Interviewer: A tryptophan sits on a strand at this site on the target, a pyridoxamine 5'-phosphate oxidase family protein from Parenemella sanctibonifatiensis.

The target sequence is: MSQTHTRAEESGRFEQLPADECWLLLEQSAVARLAYVLAGRLELLPVTFRTYEGDGVRGLVFRTAASTRLAGLVEPTDAVVELDELDPDTATGWSVVARVRTGPAPDGVELPQPWAPGQRDVCIGLQVTSISGRIVSAPQQS

The starting nanobody is: EVQLVESGGGLVQAGGSLRLSCVASGITLDNRFMAWYRQPPGNERDWVATIFGESQLYADSVKGRFTVSRDNAKNTLYLQMNSLEPEDTATYYCWDKKDSIWGQGTLVTVSS

Folding the sequences together gives this model.
């Protein structure tokens, strides 16, 4: 039965995901939004990434040109990664947020294909210090 | 090519139960973000349940009565519907988020 359009309080329209399911979503994805502070300015940019795991550490890696501001993230700082996929027709999907520490990419990790071939890229590692996520669906009127 | 085929619908009296199946081909359902929707006659499509991994989410109208599950060996998504009510009458669809594929639907009619 269709709901009337009388607005009702909606709760429980999302569920927290365990960390391993957040990682499954990251592993199935290629682009994330990276938020960081540089020179007192909050920045937000998309990055193409891959996940990595080794020696009890999990994280993301991406490439950037040495001339970009992102290349400065080889110096360790705190940042936030966010991904989501919400289907606009169904309003159903998921979101994942990870807190990360930036730095040089670990040796030997598989790197994403650069969008433009270059001689040398700066490879940035994002070591995940915490991860959370949820599944969501559009609220229904009661 | 991904294809989803629902089955298990039919006529049932209020208070009864049905189990719907959604068989996938062209893909495996392992680690897929899947959902069930329903479309009551003459009305818009409503969300019913979502599953990813071991995580599930239910619409308030079905919580406690319906259970979504997956059998990876049979490549099948299930919707167990208990304590059915006439307002559960609808065509039920499964949906694969990655490819945005819908099945053909299976009709459930709940009589009072």
């Amino acid at each position: 039965m269709s709901q009337t359009h009388t607005r009702a309080e909606e709760s429980g329209r999302f569920e927290q995901l365990p960390a391993d399911e957040c990682w499954l979503l990251l592993e199935q994805s290629a682009v994330a939004r990276l938020a960081y502070v540089l020179a007192g300015r909050l920045e937000l940019l998309p990055v193409t990434f891959r996940t990595y795991e080794g020696d009890g550490v999990r994280g993301l890696v991406f490439r950037t040109a040495a001339s970009t501001r992102l290349a400065g993230l080889v110096e360790p700082t705190d940042a936030v990664v966010e991904l989501d996929e919400l289907d606009p027709d169904t309003a159903t999907g998921w979101s994942v947020v990870a807190r990360v520490r930036t730095g040089p990419a670990p040796d030997g990790v598989e790197l994403p294909q650069p969008w433009a071939p270059g001689q040398r890229d700066v490879c940035i590692g994002l070591q995940v210090t915490s991860i959370s996520g949820r599944i969501v669906s559009a609220p229904q009127q009661s | 090519e991904v294809q989803l085929v629902e089955s298990g619908g039919g006529l049932v009296q209020a208070g009864g139960s049905l189990r719907l199946s959604c068989v996938a081909s062209g893909i495996t359902l392992d680690n897929r973000f899947m959902a069930w929707y329903r479309q009551p006659p003459g009305n818009e499509r409503d969300w019913v349940a979502t599953i990813f991994g071991e995580s599930q989410l239910y619409a308030d109208s079905v919580k406690g009565r319906f259970t979504v599950s997956r059998d990876n060996a049979k490549n099948t998504l299930y919707l167990q519907m208990n304590s059915l009510e006439p307002e559960d009458t609808a065509t039920y669809y499964c949906w694969d988020k990655k490819d945005s594929i819908w099945g053909q639907g299976t009709l459930v009619t709940v009589s009072s």

How should we read the results?

Designer: Every structure and every change in binding is predicted, not measured. Numbering runs sequentially along each chain, making that tryptophan the target's W94. Mutations are always in the binder.

Interviewer: Take S55→F with K97→P. S55, in CDR2, hydrogen-bonds to target E21; K97, in CDR3, lies against target G93 and W94 and salt-bridges E85. Stronger binder, weaker binder, or no change?

Designer: A much weaker binder is predicted, with no reliable placement. Both polar groups go, and proline constrains the backbone, so either mutation could be responsible.

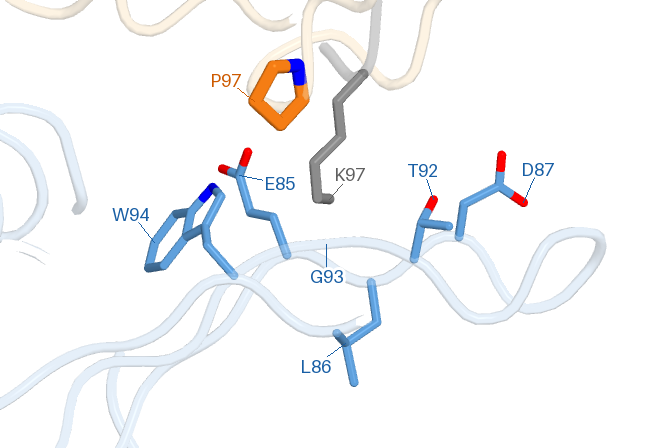
K97→P near target E85, G93 and W94, with the old side chain gray, the new one orange and target residues blue. These views use one predicted model apiece and draw its polar contacts as dashes; the discussion ignores those that don't recur across predictions.

Interviewer: F52, in CDR2, rests on the target's helical E21, L24 and L25. Is F52→H expected to enhance or reduce affinity?

Designer: Expected to reduce it sharply. No convincing complex emerges. Histidine is smaller and more polar, probably a poor partner for the leucines.

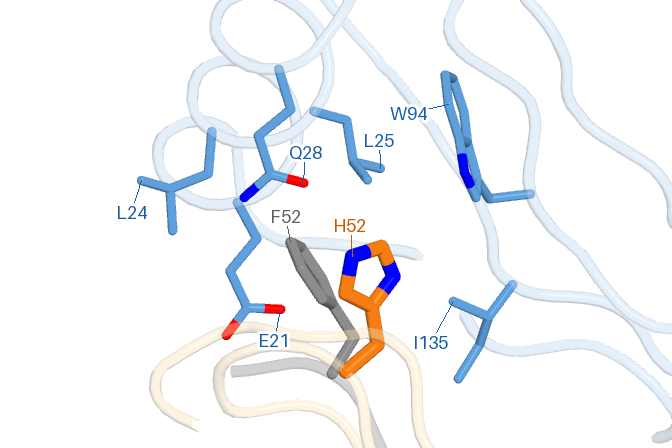
F52→H laid onto the parent's pose, beside target E21, L24 and L25.

Interviewer: What happens to binding with D30→E and Q56→K? D30, in CDR1, has no lasting contact; Q56, in CDR2, grazes target E15 and I135.

Designer: Predicted binding improves, and this becomes the parent sequence. E30 still lacks a steady partner and K56 only brushes target E15. Charge attraction might help, but the contacts don't explain the gain.

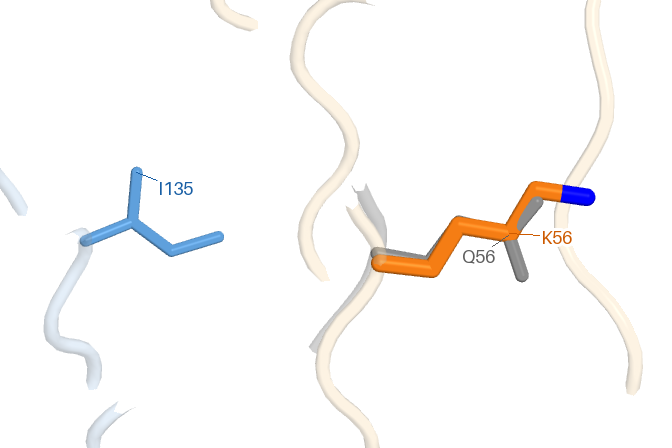
Q56→K near target I135.

Interviewer: In CDR2, L57 nestles against target R13, F14, I135 and V136, while Y58 makes a backbone hydrogen bond with R13. Is L57→F with Y58→I an upgrade?

Designer: No, a predicted downgrade. F57 meets target E15, L17 and I135 instead, and I58 loses the bond. The ring may not fit leucine's niche, though neither mutation is isolated.

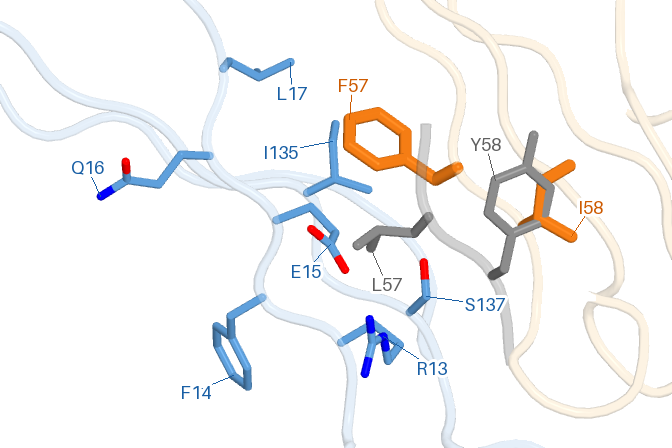
L57→F and Y58→I with target R13, E15, L17 and I135.

Interviewer: W95, in CDR3, covers target D87, T90 and T92. Where does W95→N fall: stronger, weaker, or unchanged?

Designer: Weaker, by prediction. N95 holds no steady contact. Binder Y37, W47 and K97 gain contacts around target T90 and T92, but others disappear, including binder F33's with T92. Asparagine seems too small to replace the broad ring.

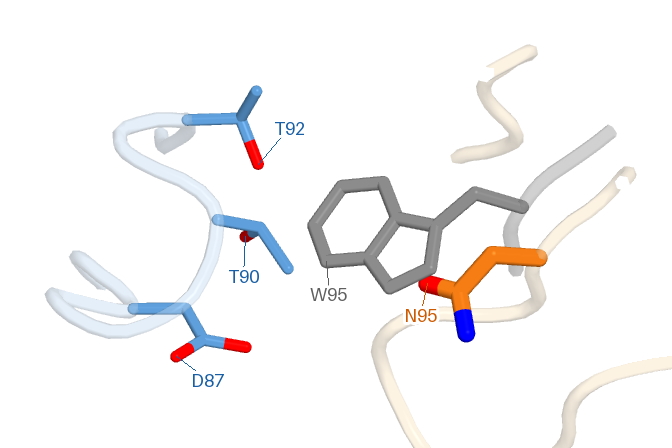
W95→N with target D87, T90 and T92.

Interviewer: Back to S55 and its hydrogen bond with target E21. Should S55→N enhance or reduce affinity?

Designer: A large reduction is expected, and the binder's placement becomes uncertain. Asparagine can hydrogen-bond too, so the reach and geometry of a short hydroxyl probably matter.

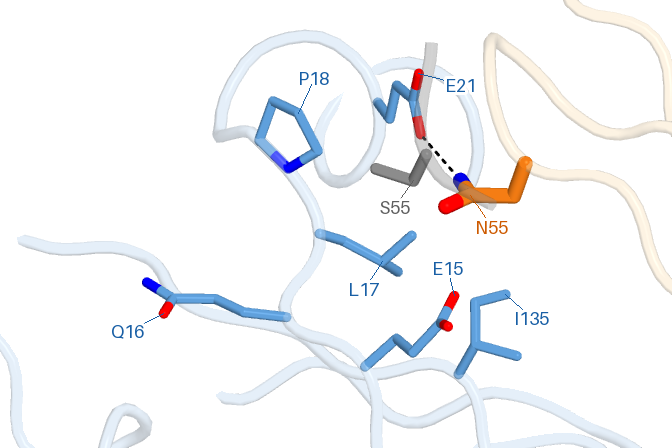
S55→N near target E15, L17 and E21.

Interviewer: N31, in CDR1, touches target L24 and has a backbone hydrogen bond with Q28; F52 sits on the same helix. How does binding respond to N31→Q with F52→M?

Designer: It probably deteriorates badly, with no dependable complex modelled. Flexible methionine may be a poor substitute for a flat ring, but the longer glutamine could also contribute.

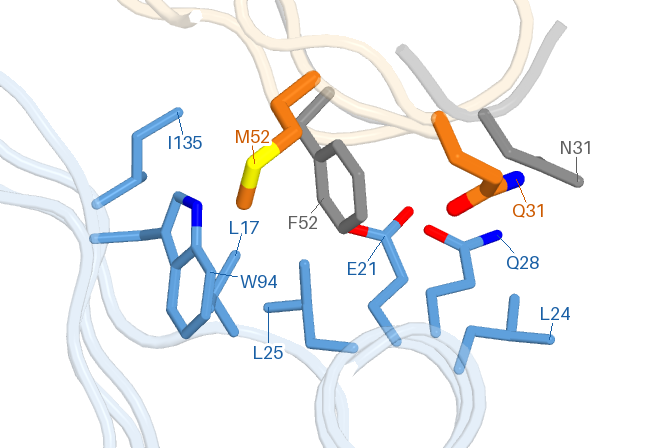
F52→M and N31→Q beside target E21, L24, L25 and Q28.

Interviewer: Is S55→T, again at the serine bonded to target E21, an upgrade?

Designer: Yes, a predicted upgrade, and it joins the parent sequence. T55 keeps the bond and adds packing against target E15, L17 and I135. Elsewhere, binder D46 gains a hydrogen bond to the backbone of target Q140. Threonine's methyl probably fills spare room while its hydroxyl does serine's job.

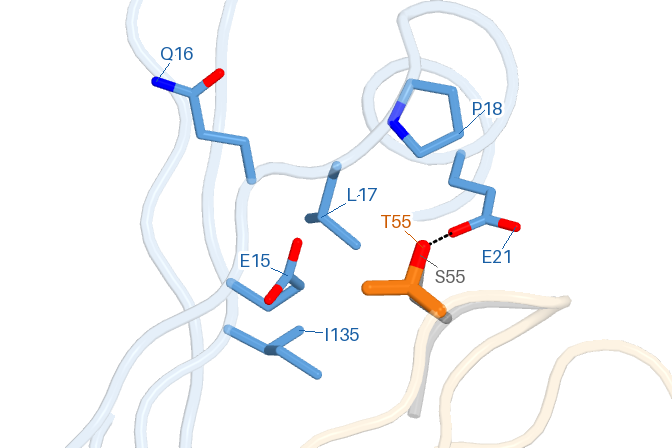
S55→T with target E15, L17, E21 and I135.

Interviewer: F33, in CDR1, lies across target T92, G93, W94 and I135, and K97 pairs with target E85. Is F33→G with K97→N stronger, weaker, or no different?

Designer: Far weaker in the prediction, without a trustworthy pose. Removing the ring plausibly leaves a gap over target W94, although its effect can't be separated from the lysine's replacement.

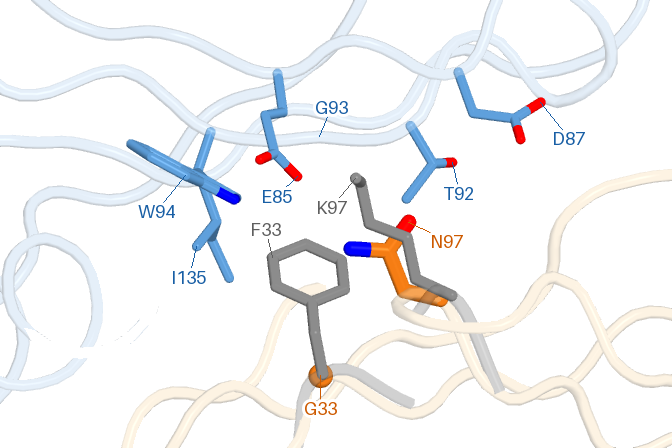
K97→N and F33→G laid onto the parent's pose, near target E85, W94 and I135.

Interviewer: L57→D replaces the leucine against target R13, F14, I135 and V136. Affinity-enhancing or affinity-reducing?

Designer: Expected to be reducing. D57 sits against target E15, another negative charge. Binder T50 picks up target I135, but binder W47 loses its R13 contact and S137 hydrogen bond, and D46's bond goes too. Repulsion and lost hydrophobic packing are the likely costs.

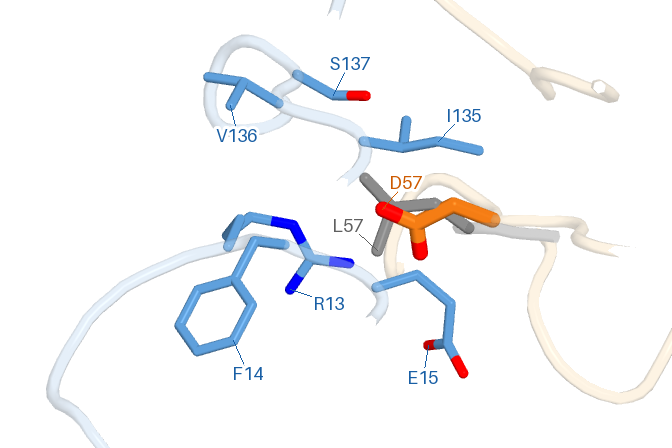
L57→D among target R13, F14, E15, I135 and V136.

Interviewer: T55 bonds to target E21 and touches E15, L17 and I135. What happens to binding with T55→G?

Designer: It is predicted to deteriorate severely, leaving no clear binding arrangement. Glycine offers neither hydroxyl nor methyl, and may also loosen the loop.

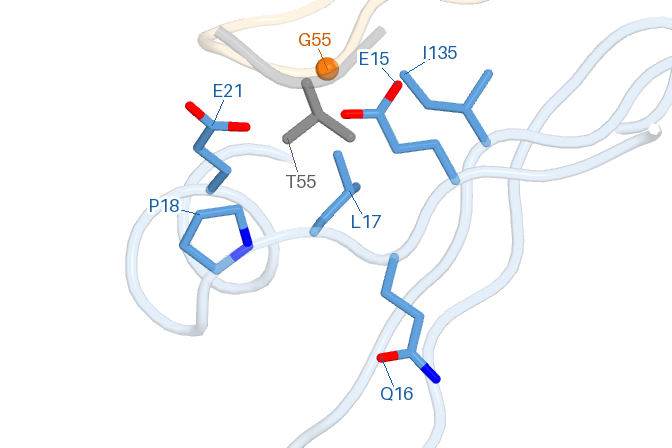
T55→G near target E15, L17, E21 and I135.

Interviewer: Is F52→P, replacing the ring on target E21, L24 and L25, an upgrade?

Designer: No, a large predicted downgrade, and the binder can't be placed with confidence. Proline probably leaves the leucines uncovered and may distort CDR2.

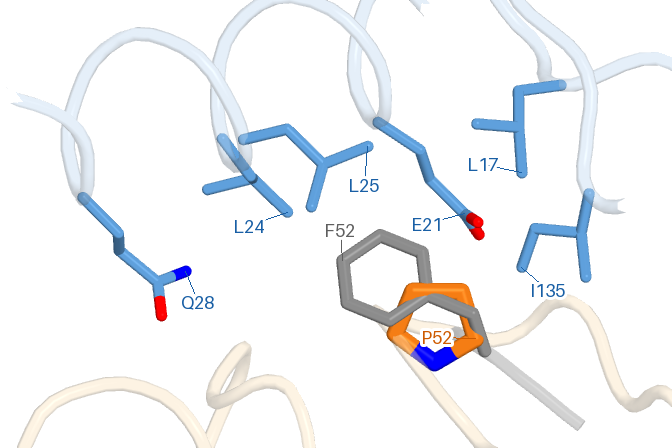
F52→P beside target E21, L24 and L25.

Interviewer: In the current parent sequence, Y58 only skims target R13. Sort Y58→F: stronger, weaker, or no change?

Designer: Essentially no change is predicted, so the parent sequence stays. F58 skims R13 too, suggesting the hydroxyl contributes little.

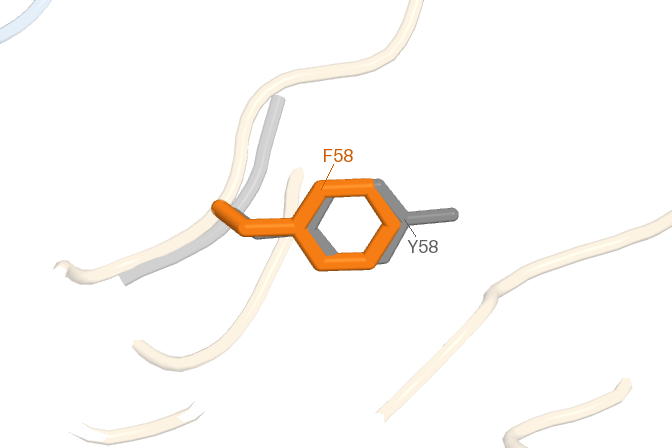
Y58→F, with no target residue near enough to draw.

Interviewer: G53, in CDR2, hardly reaches target E21; K97 still contacts target G93 and W94 and salt-bridges E85. Would G53→V with K97→L enhance or reduce affinity?

Designer: Expected to enhance it, and both enter the parent sequence. V53 presses against target E21, and L97 against E85 and D87. Binder S100 gains a hydrogen bond to target D87, while binder D46 loses its bond. The new contacts apparently outweigh the lost salt bridge, but neither mutation can claim the credit alone.

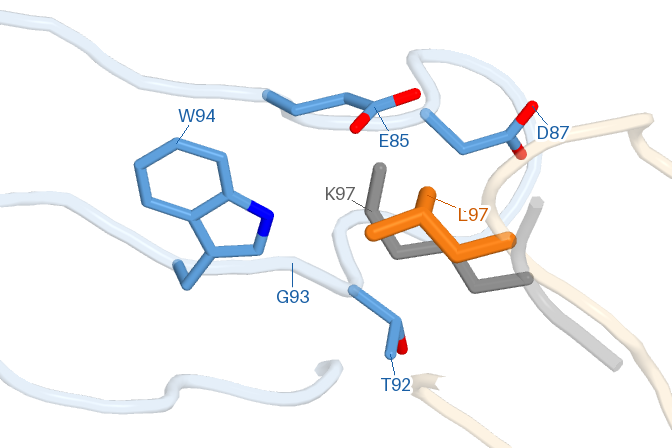
K97→L with target E85, D87 and W94.

Interviewer: F52 leans on target E21, L24 and L25, and S100, in CDR3, bonds to target D87. Is F52→Y with S100→H an upgrade?

Designer: No, more of a sidegrade as modelled, and neither is kept. Y52 trades contact with target L24 for a hydrogen bond to Q28; H100 keeps the D87 bond and adds packing there. Preserving the six-membered ring may explain why tyrosine is tolerated.

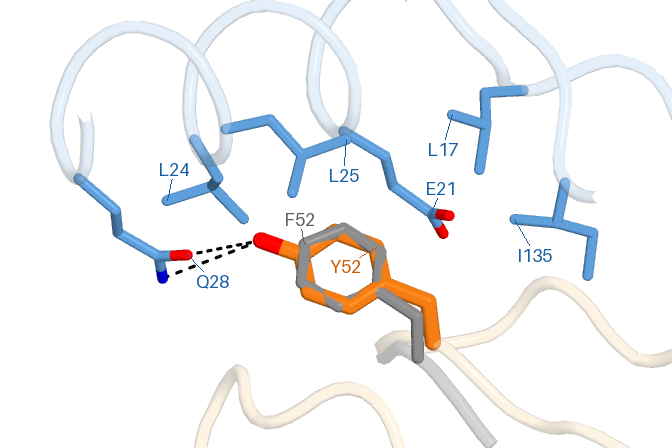
F52→Y beside target E21, L24, L25 and Q28.

Interviewer: Which design comes out best overall?

Designer: The one carrying D30→E, G53→V, S55→T, Q56→K and K97→L. It is predicted to bind far better than the start, with a confidently modelled interface.

Its sequence is: EVQLVESGGGLVQAGGSLRLSCVASGITLENRFMAWYRQPPGNERDWVATIFVETKLYADSVKGRFTVSRDNAKNTLYLQMNSLEPEDTATYYCWDLKDSIWGQGTLVTVSS

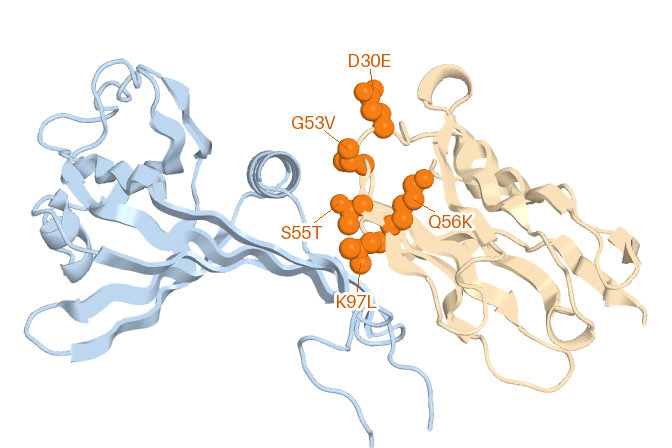
The final complex, with the target pale blue, the binder pale orange and side chains that differ from the start as orange spheres.

Interviewer: So what does this target want from a binder?

Designer: The predictions favor broad aromatic coverage: binder F33 over target W94 and I135, binder W95 over target D87, T90 and T92, and phenylalanine, or perhaps tyrosine, at 52 against the helix. The binder's framework helps, with Y37 and W102 on target T90 and W47 on target S137.

They also favor a small hydroxyl side chain at 55 for target E21, preferably threonine, and leucine at 57. Valine at 53 and leucine at 97 are favored as a pair, so a salt bridge to target E85 appears optional. Glutamate at 30 with lysine at 56 helps for unclear reasons.

They argue against histidine or proline at 52, losing the hydroxyl at 55, a negative charge at 57, and trading the large contact rings for small side chains.